# Editing a nanobody against a clostridial carrier protein

The starting design is a nanobody that lays its CDR loops and part of its framework across a largely helical face of its target, a possible D-alanyl carrier protein of the acyl carrier protein family from Clostridium.

Target: MREKLIKIICQVKEDDSLKEKIEKSKDLLNEIDIDSLQLINIILKIEDELDVQIDFDEFDMDSLKSIDSLAKYINSKR

Starting nanobody: QVQLVESGGGLVQAGGSLRLSCAASGFTVKNKIVAWYRQAPGKEREWVAAIKRRGGRRKYADSVKGRFTISRDNAKNTVYLQMNSLKPEDTAVYYCYVFGDKNYWGQGTQVTVSA

Computed backbone of the complex, before any changes:
Amino acid sequence: MREKLIKIICQVKEDDSLKEKIEKSKDLLNEIDIDSLQLINIILKIEDELDVQIDFDEFDMDSLKSIDSLAKYINSKR
Amino acid sequence: QVQLVESGGGLVQAGGSLRLSCAASGFTVKNKIVAWYRQAPGKEREWVAAIKRRGGRRKYADSVKGRFTISRDNAKNTVYLQMNSLKPEDTAVYYCYVFGDKNYWGQGTQVTVSA
């Protein structure tokens, strides 16, 4: 789960050098500089690759505190 | 040479319909995630619709649900956005976006909906 989510974020950011920063982050949005378009693209790619459905209106922004919190959130949608 | 070209935009009265096309060259849209975004003047680009690679599952923004339909024609290597019951607030430049090993944006096509 974690490795797949890290890869997805790097692919949307088009920057594989971010892997270690994503792994350590306590605030993904601000520390990885994810804008609103990139966030939508990350969620769409997560839905497709992990076969989950995420309503953008229901998306829990607190899940972006860390890669582990994001993984926990995505697992809850399976 | 990788390219995405949108077409089918234009001027239409409220209540009318348009079909936008996103034609790809240099790669195939089969088994790719393809999304439509739009940007109204002075606003940020917003997501409109997506068609997923597996199962061809489709997703829409609430503002267009029931009015817009995304589809894919693999033989023509093209993704479409059928827009029905158009409203003035649908006025924007519409962009297609393809997710792959690299991500590609089209140049956009203007849609103007008059009252």
């Amino acid at each position: 789960m974690r490795e797949k989510l890290i890869k997805i974020i790097c692919q949307v950011k088009e920057d594989d050098s971010l892997k270690e920063k994503i792994e350590k982050s306590k605030d993904l949005l601000n520390e990885i500089d994810i804008d609103s378009l990139q966030l939508i693209n990350i969620i769409l790619k997560i839905e497709d690759e992990l076969d989950v459905q995420i309503d953008f209106d229901e998306f829990d922004m607190d899940s972006l505190k860390s890669i582990d919190s994001l993984a926990k959130y995505i697992n809850s949608k399976r | 040479q990788v390219q995405l070209v949108e077409s089918g935009g234009g001027l239409v009265q409220a209540g009318g319909s348009l079909r936008l096309s996103c034609a790809a060259s240099g790669f195939t849209v089969k088994n790719k995630i393809v999304a439509w975004y739009r940007q109204a003047p002075g606003k940020e680009r917003e997501w409109v619709a997506a068609i997923k690679r597996r199962g061809g599952r489709r997703k829409y923004a609430d503002s267009v649900k029931g009015r817009f339909t995304i589809s894919r024609d693999n033989a023509k290597n093209t993704v479409y956005l059928q827009m029905n019951s158009l409203k003035p607030e649908d006025t924007a430049v519409y962009y297609c976006y393809v997710f792959g090993d690299k991500n590609y944006w089209g140049q956009g096509t203007q849609v103007t909906v008059s009252a």

Numbering runs sequentially along each chain. The binder's framework covers target L37, I40, L44 and F56, CDR2 faces the target's acidic E47, D48 and D51, and CDR3 reaches target Q11, E14 and N41. All structures and binding effects here are computed and would need experiments to confirm them. Each mutant is compared with the template, the best design so far.

## K52L

Binder K52, in CDR2, forms a salt bridge with target E47 and touches D48. What does leucine do here?

Predicted stability hardly changes. Leucine still touches target D48, so the salt bridge seems dispensable. The template stays.

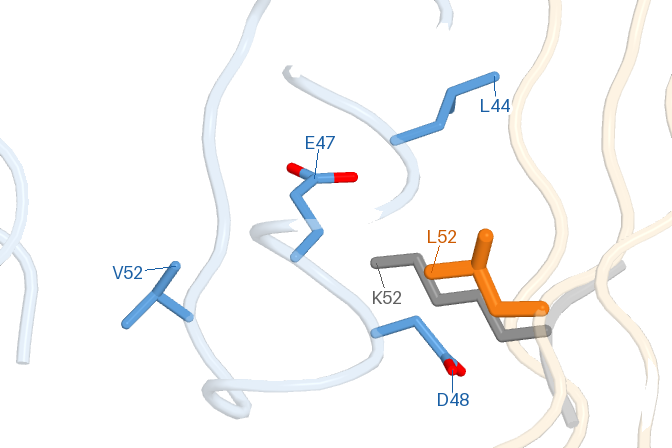
K52L near target L44, E47, D48 and V52, with the old side chain gray, the new one orange and target residues blue. These views use one predicted model apiece and draw its polar contacts as dashes; a bond that most other predictions lack is treated as absent in the text.

## K59E

In CDR2, K59 lies against target L44 and F56, pairs with E47 and hydrogen-bonds to the I54 backbone. What if its charge is reversed?

The edit is predicted to destabilize the complex and is dropped. No reliable pose emerges, but glutamate probably repels target E47.

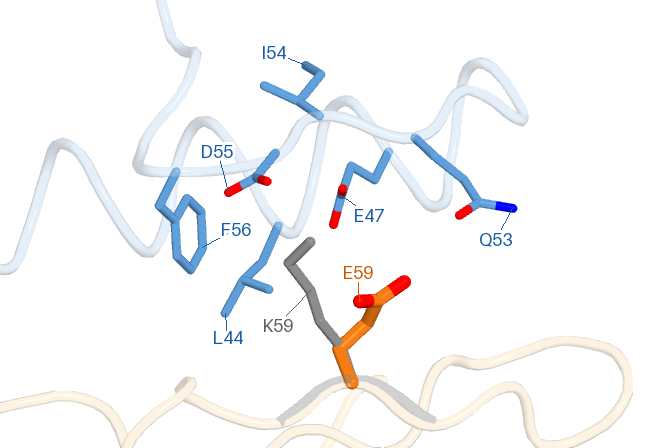
K59E overlaid on the template's pose, near target L44, E47, I54 and F56.

## R54H and F99Y

CDR2's R54 grazes target D48, while CDR3's F99 rests on target N41 and L44. How do histidine and tyrosine compare?

The calculation disfavors the pair, so neither is kept. H54 makes no lasting contact, Y99 shifts to target K45, and hydrogen bonds to target D48 and Q11 disappear, which may explain the cost.

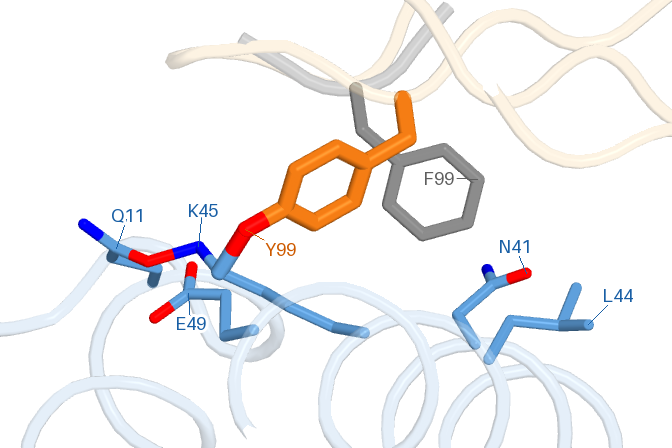
F99Y beside target N41, L44 and K45.

## R57K

Binder R57, in CDR2, pairs with target D51. Does the choice of cation matter?

The calculation is indifferent, and arginine stays. Lysine forms the same salt bridge, presumably doing the same job.

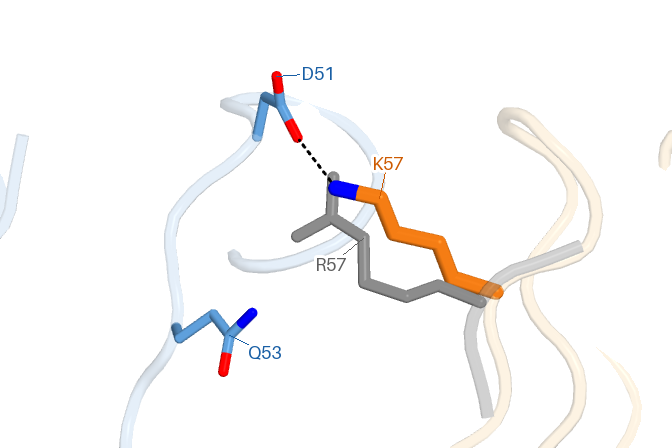
R57K with target D51 and Q53.

## A35L

CDR1's A35 only brushes target L44. What comes of enlarging it to leucine?

This mutant is disfavored and set aside. Its pose is uncertain, though leucine may be too bulky for the space.

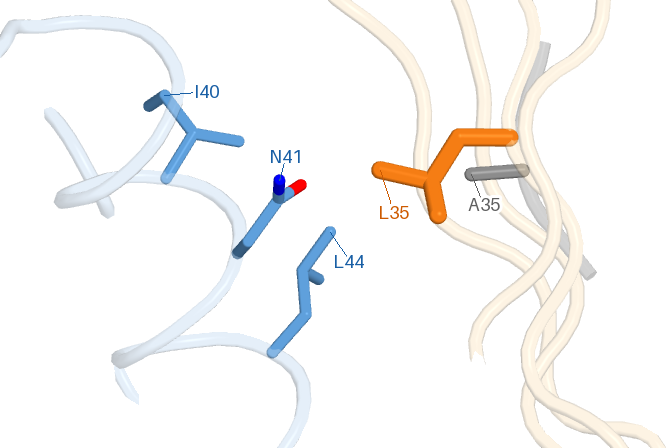
A35L facing target I40, N41 and L44.

## R57G and Y97R

Binder R57 bridges to target D51, and CDR3's Y97 leans on target N41. What follows when they become glycine and arginine?

Strong destabilization is predicted, and both are dropped. No dependable pose separates the possible causes: a lost salt bridge, a looser loop or a charge replacing an aromatic ring.

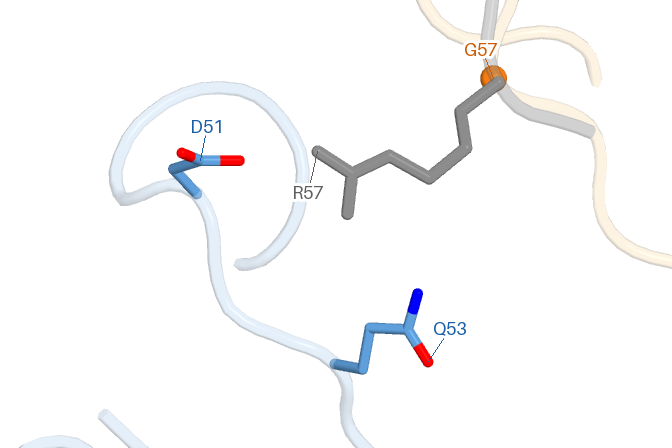
R57G near target D51 and Q53.

## I33Y and A50M

CDR1's I33 touches target K45 and D48, and CDR2's A50 meets target L44. How do larger side chains fare?

Together they are predicted to destabilize the complex, so the template stands. Crowding is plausible, although the mutant cannot be placed reliably.

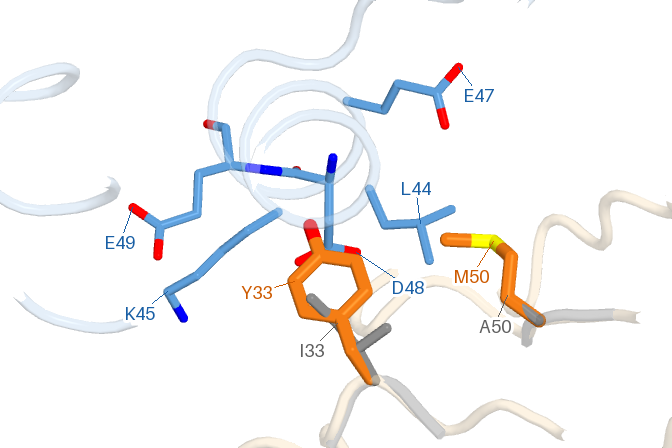
I33Y and A50M overlaid on the template's pose, near target L44, K45 and D48.

## R53N and Y97R

CDR2's R53 holds target D48 through packing, a salt bridge and a backbone hydrogen bond, while binder Y97 contacts target N41. What do asparagine and arginine bring?

The calculation disfavors them, and neither is retained. The pose is unresolved. Both mutants containing Y97R suffer, which casts suspicion on that edit without isolating it.

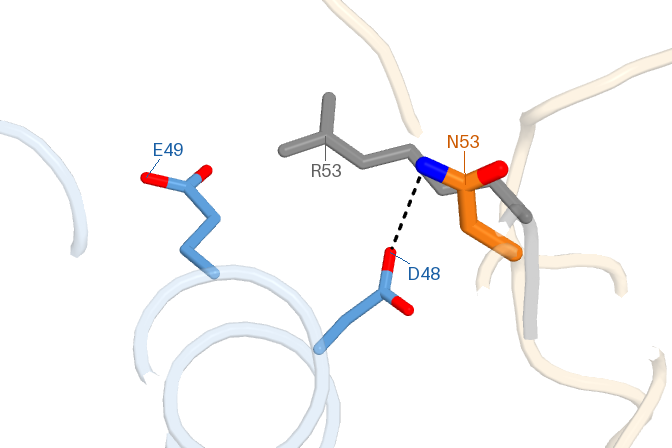
R53N beside target D48 and E49.

## K59F

Binder K59 combines packing against target L44 and F56 with polar bonds to E47 and I54. How does an aromatic ring compare?

It is strongly disfavored and discarded, with no trustworthy pose. Like glutamate, phenylalanine lacks lysine's charged amino group, suggesting that those polar bonds matter.

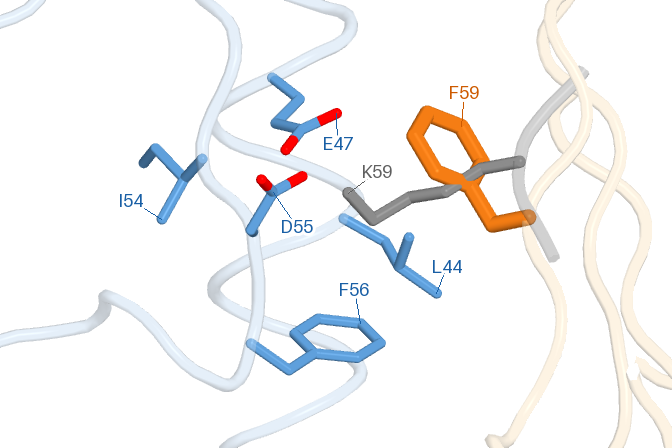
K59F among target L44, E47, I54 and F56.

## F99L and N103E

In CDR3, F99 covers target N41 and L44, and N103 hydrogen-bonds to target Q11 and E14. What happens with leucine and glutamate?

The pair is predicted to destabilize the complex greatly and is rejected. The geometry is uncertain, but leucine may cover less surface and glutamate may repel target E14.

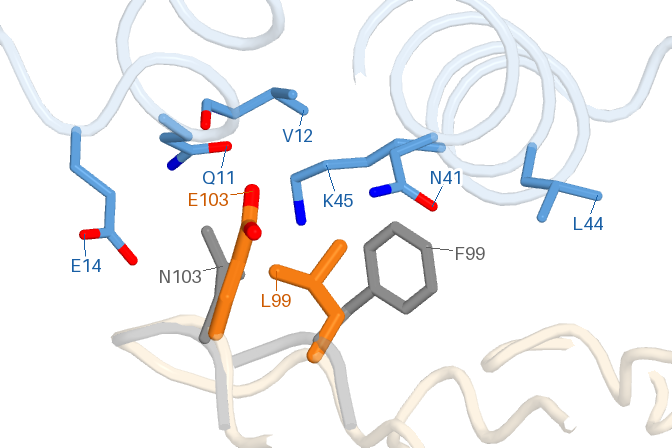
F99L and N103E overlaid on the template's pose, near target Q11, E14, N41 and L44.

## I33L and R53D

Binder I33 sits against target K45 and D48, and binder R53 pairs with that same D48. What results from an isomer swap plus a charge reversal?

Computed stability is about level, and the template stays. L33 adds contact with target L44, while D53 keeps the backbone bond to target D48 despite their like charges. Either the salt bridge matters little or the new packing compensates.

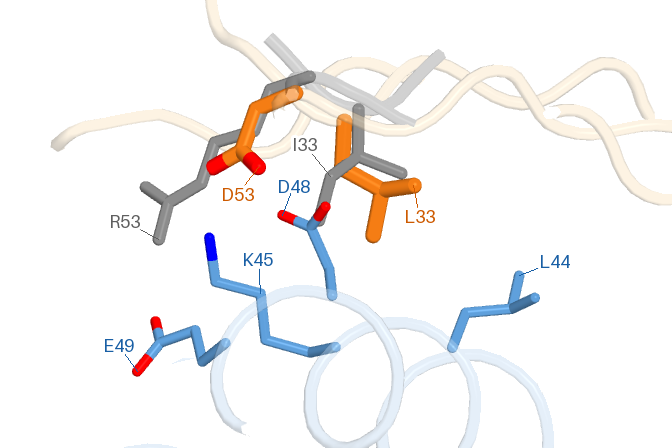
I33L and R53D near target L44, K45 and D48.

## F99Y

Binder F99 lies on target N41 and L44. What does adding a hydroxyl do by itself?

The calculation disfavors it, so phenylalanine remains. No clear pose emerges, but burying a polar group may be costly. This edit could account for the earlier result with R54H.

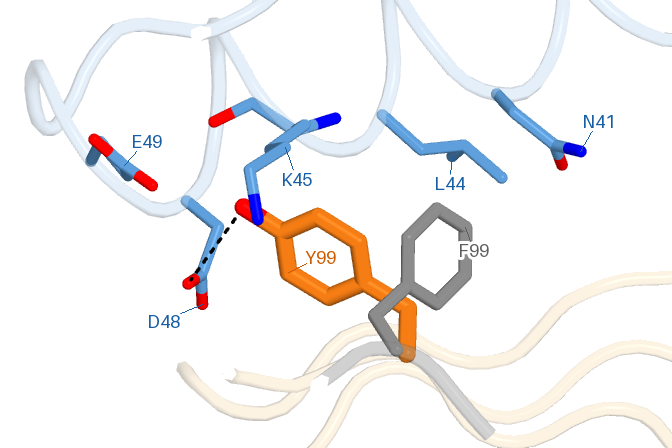
F99Y near target N41, L44, K45 and D48.

## K30S and N103Q

CDR1's K30 has no regular target partner, while binder N103 bonds to target E14 and the Q11 backbone. How do serine and glutamine fare?

They are predicted to stabilize the complex, and this mutant becomes the template. Q103 touches target V12 and bonds to its backbone, while binder F99 and G100 gain contacts with target K45. S30 stays unengaged, so glutamine's longer reach is the likelier cause, though it is not tested alone.

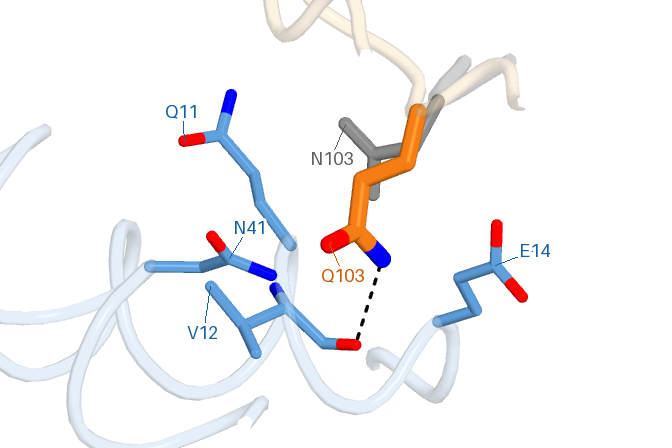
N103Q with target Q11, V12 and E14.

## A35W and D101T

Binder A35 now lacks a consistent contact, and CDR3's D101 skims target Q11. What do tryptophan and threonine change?

The calculation strongly disfavors this mutant, which is dropped. Its pose is unreliable, but crowding at position 35 would fit the leucine result too.

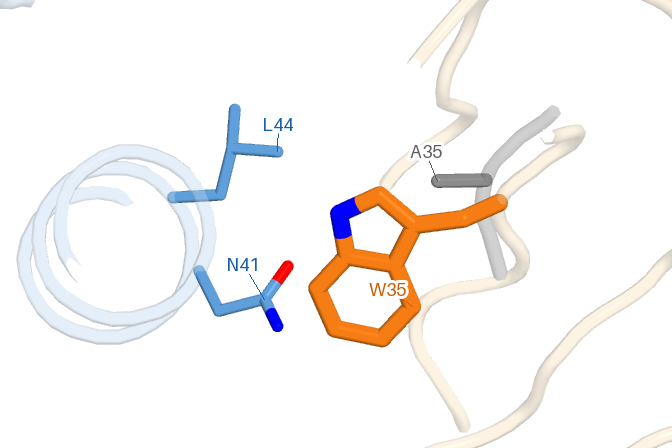
A35W facing target N41 and L44.

## K52L, G55R and G100D

Binder K52 pairs with target E47, CDR2's G55 has no stable contact, and the backbone of CDR3's G100 bonds to target K45. What if all three change?

The combination is favored and becomes the template. L52 lies against target E47 and D48, R55 pairs with target D51, and D100 keeps the backbone bond. Binder R57 gains a salt bridge to target E47, and binder E44 and R54 bond to target S36 and D48, respectively. Better charge pairing may be responsible, but no edit can take sole credit.

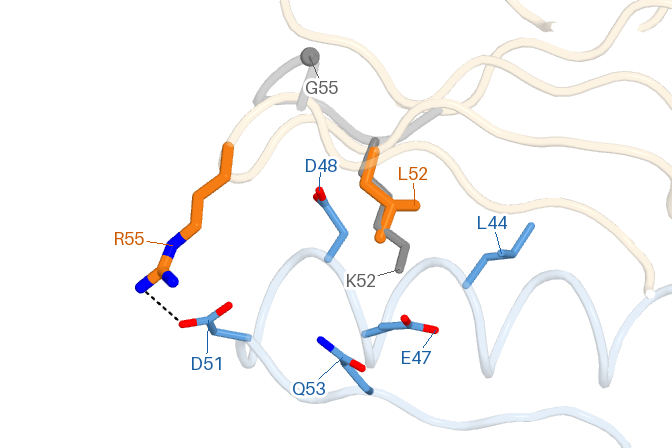
K52L and G55R near target E47, D48 and D51.

## N31D

CDR1's N31 makes no persistent contact with the target. Does an acid here matter?

The edit is predicted to destabilize the complex and is not kept. Binder W47 gains contact with target L44, while contacts with target S36, I40 and K45 are lost. D31 itself engages nothing, so the cause is unclear.

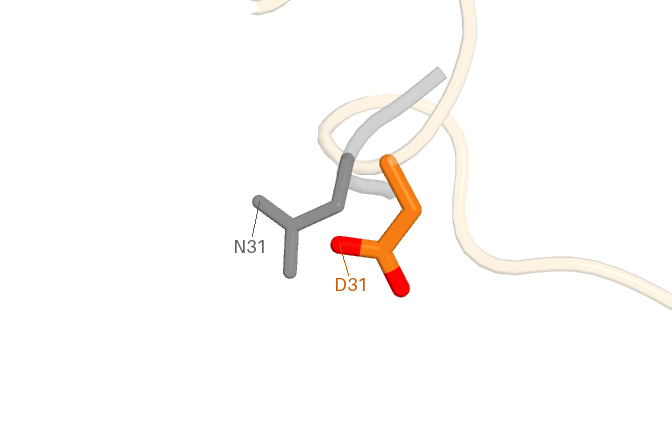
N31D, with no target residue near enough to draw.

## L52Y

Binder L52 rests against target E47 and D48. What does tyrosine offer?

Predicted stability is much the same, so leucine stays. Y52 adds a hydrogen bond to target E47 and contact with L44, while binder R45 loses target L37. The position appears tolerant.

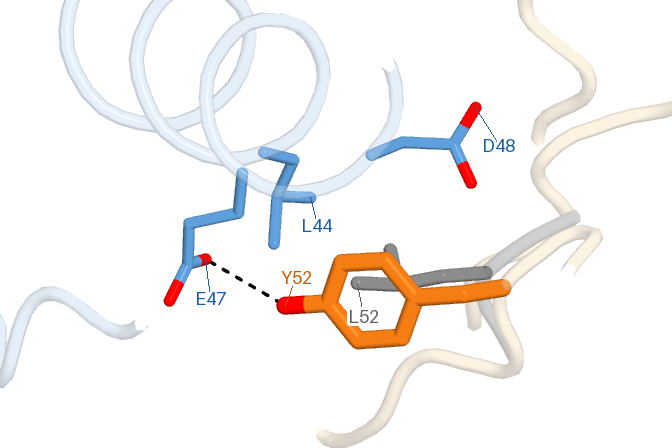
L52Y beside target L44, E47 and D48.

## L52R, R53H and F99T

Binder L52 touches target E47 and D48, R53 pairs with target D48, and F99 now covers target Q11, V12 and K45. How does replacing all three turn out?

The calculation disfavors the mutant, leaving the template in place. R52 bridges to target D51, but binder R57 loses its bridge to target E47. H53 keeps only the backbone bond, and T99 touches only target K45. Lost aromatic packing may contribute.

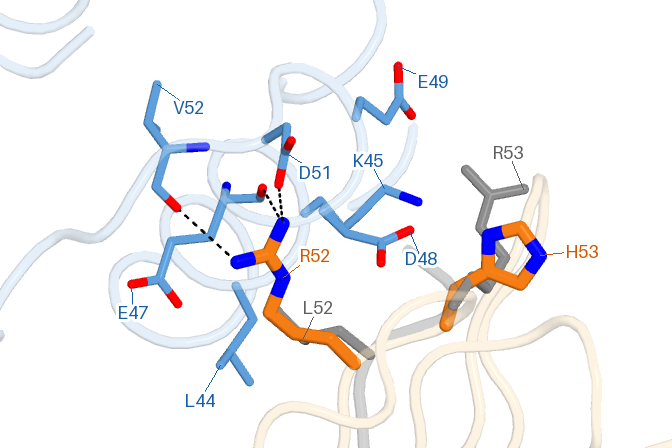
L52R and R53H near target E47, D48, D51 and V52.

## R53F

Binder R53 engages target D48 with both its charged side chain and its backbone. What does phenylalanine do?

The edit is predicted to stabilize the complex and is carried forward. Only the backbone bond to target D48 remains, suggesting that the salt bridge is unnecessary. The contacts do not explain the gain.

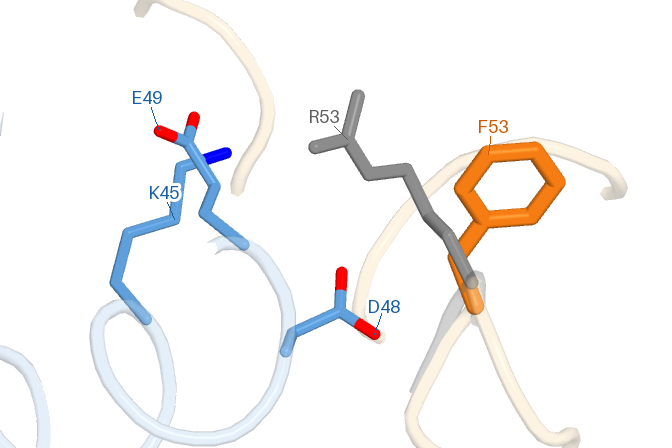
R53F near target K45, D48 and E49.

## What the target wants

The best design carries K30S, K52L, R53F, G55R, G100D and N103Q. The calculation strongly favors it over the start, with moderate confidence in the modelled interface.

Its sequence: QVQLVESGGGLVQAGGSLRLSCAASGFTVSNKIVAWYRQAPGKEREWVAAILFRRGRRKYADSVKGRFTISRDNAKNTVYLQMNSLKPEDTAVYYCYVFDDKQYWGQGTQVTVSA

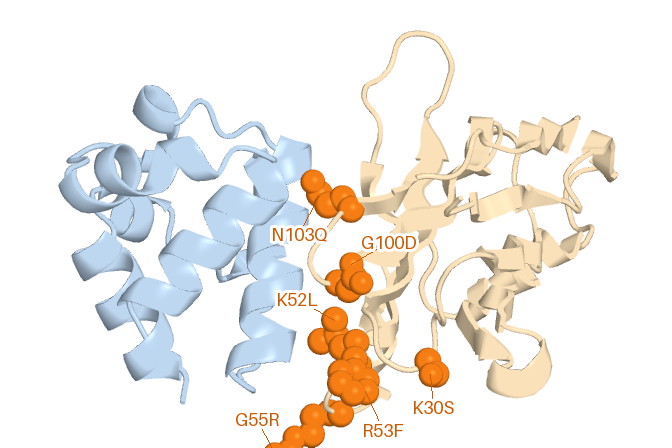
The whole complex, with the target pale blue, the binder pale orange and the changed side chains as orange spheres.

The predictions favor a binder that covers target L37, I40, L44 and F56 with nonpolar surface, here largely from Y37, W47 and A50, and meets the neighboring acids with CDR2 cations. Binder K59 appears especially important, while R55 and R57 pair with target D51, E47 and D55. In CDR3, the favored arrangement has Y97 on target N41, F99 across target Q11, V12 and K45, and neutral Q103 bonding to target V12 and E14.

Not every salt bridge seems needed: binder position 52 accepts lysine, leucine or tyrosine, and position 53 prefers phenylalanine to arginine while keeping its backbone bond. The predictions argue against replacing binder K59 or F99, enlarging A35 or placing an acid at 31. Less certainly, because these edits come in combinations, they also disfavor added bulk at 33 and 50, arginine at 97 and glutamate at 103.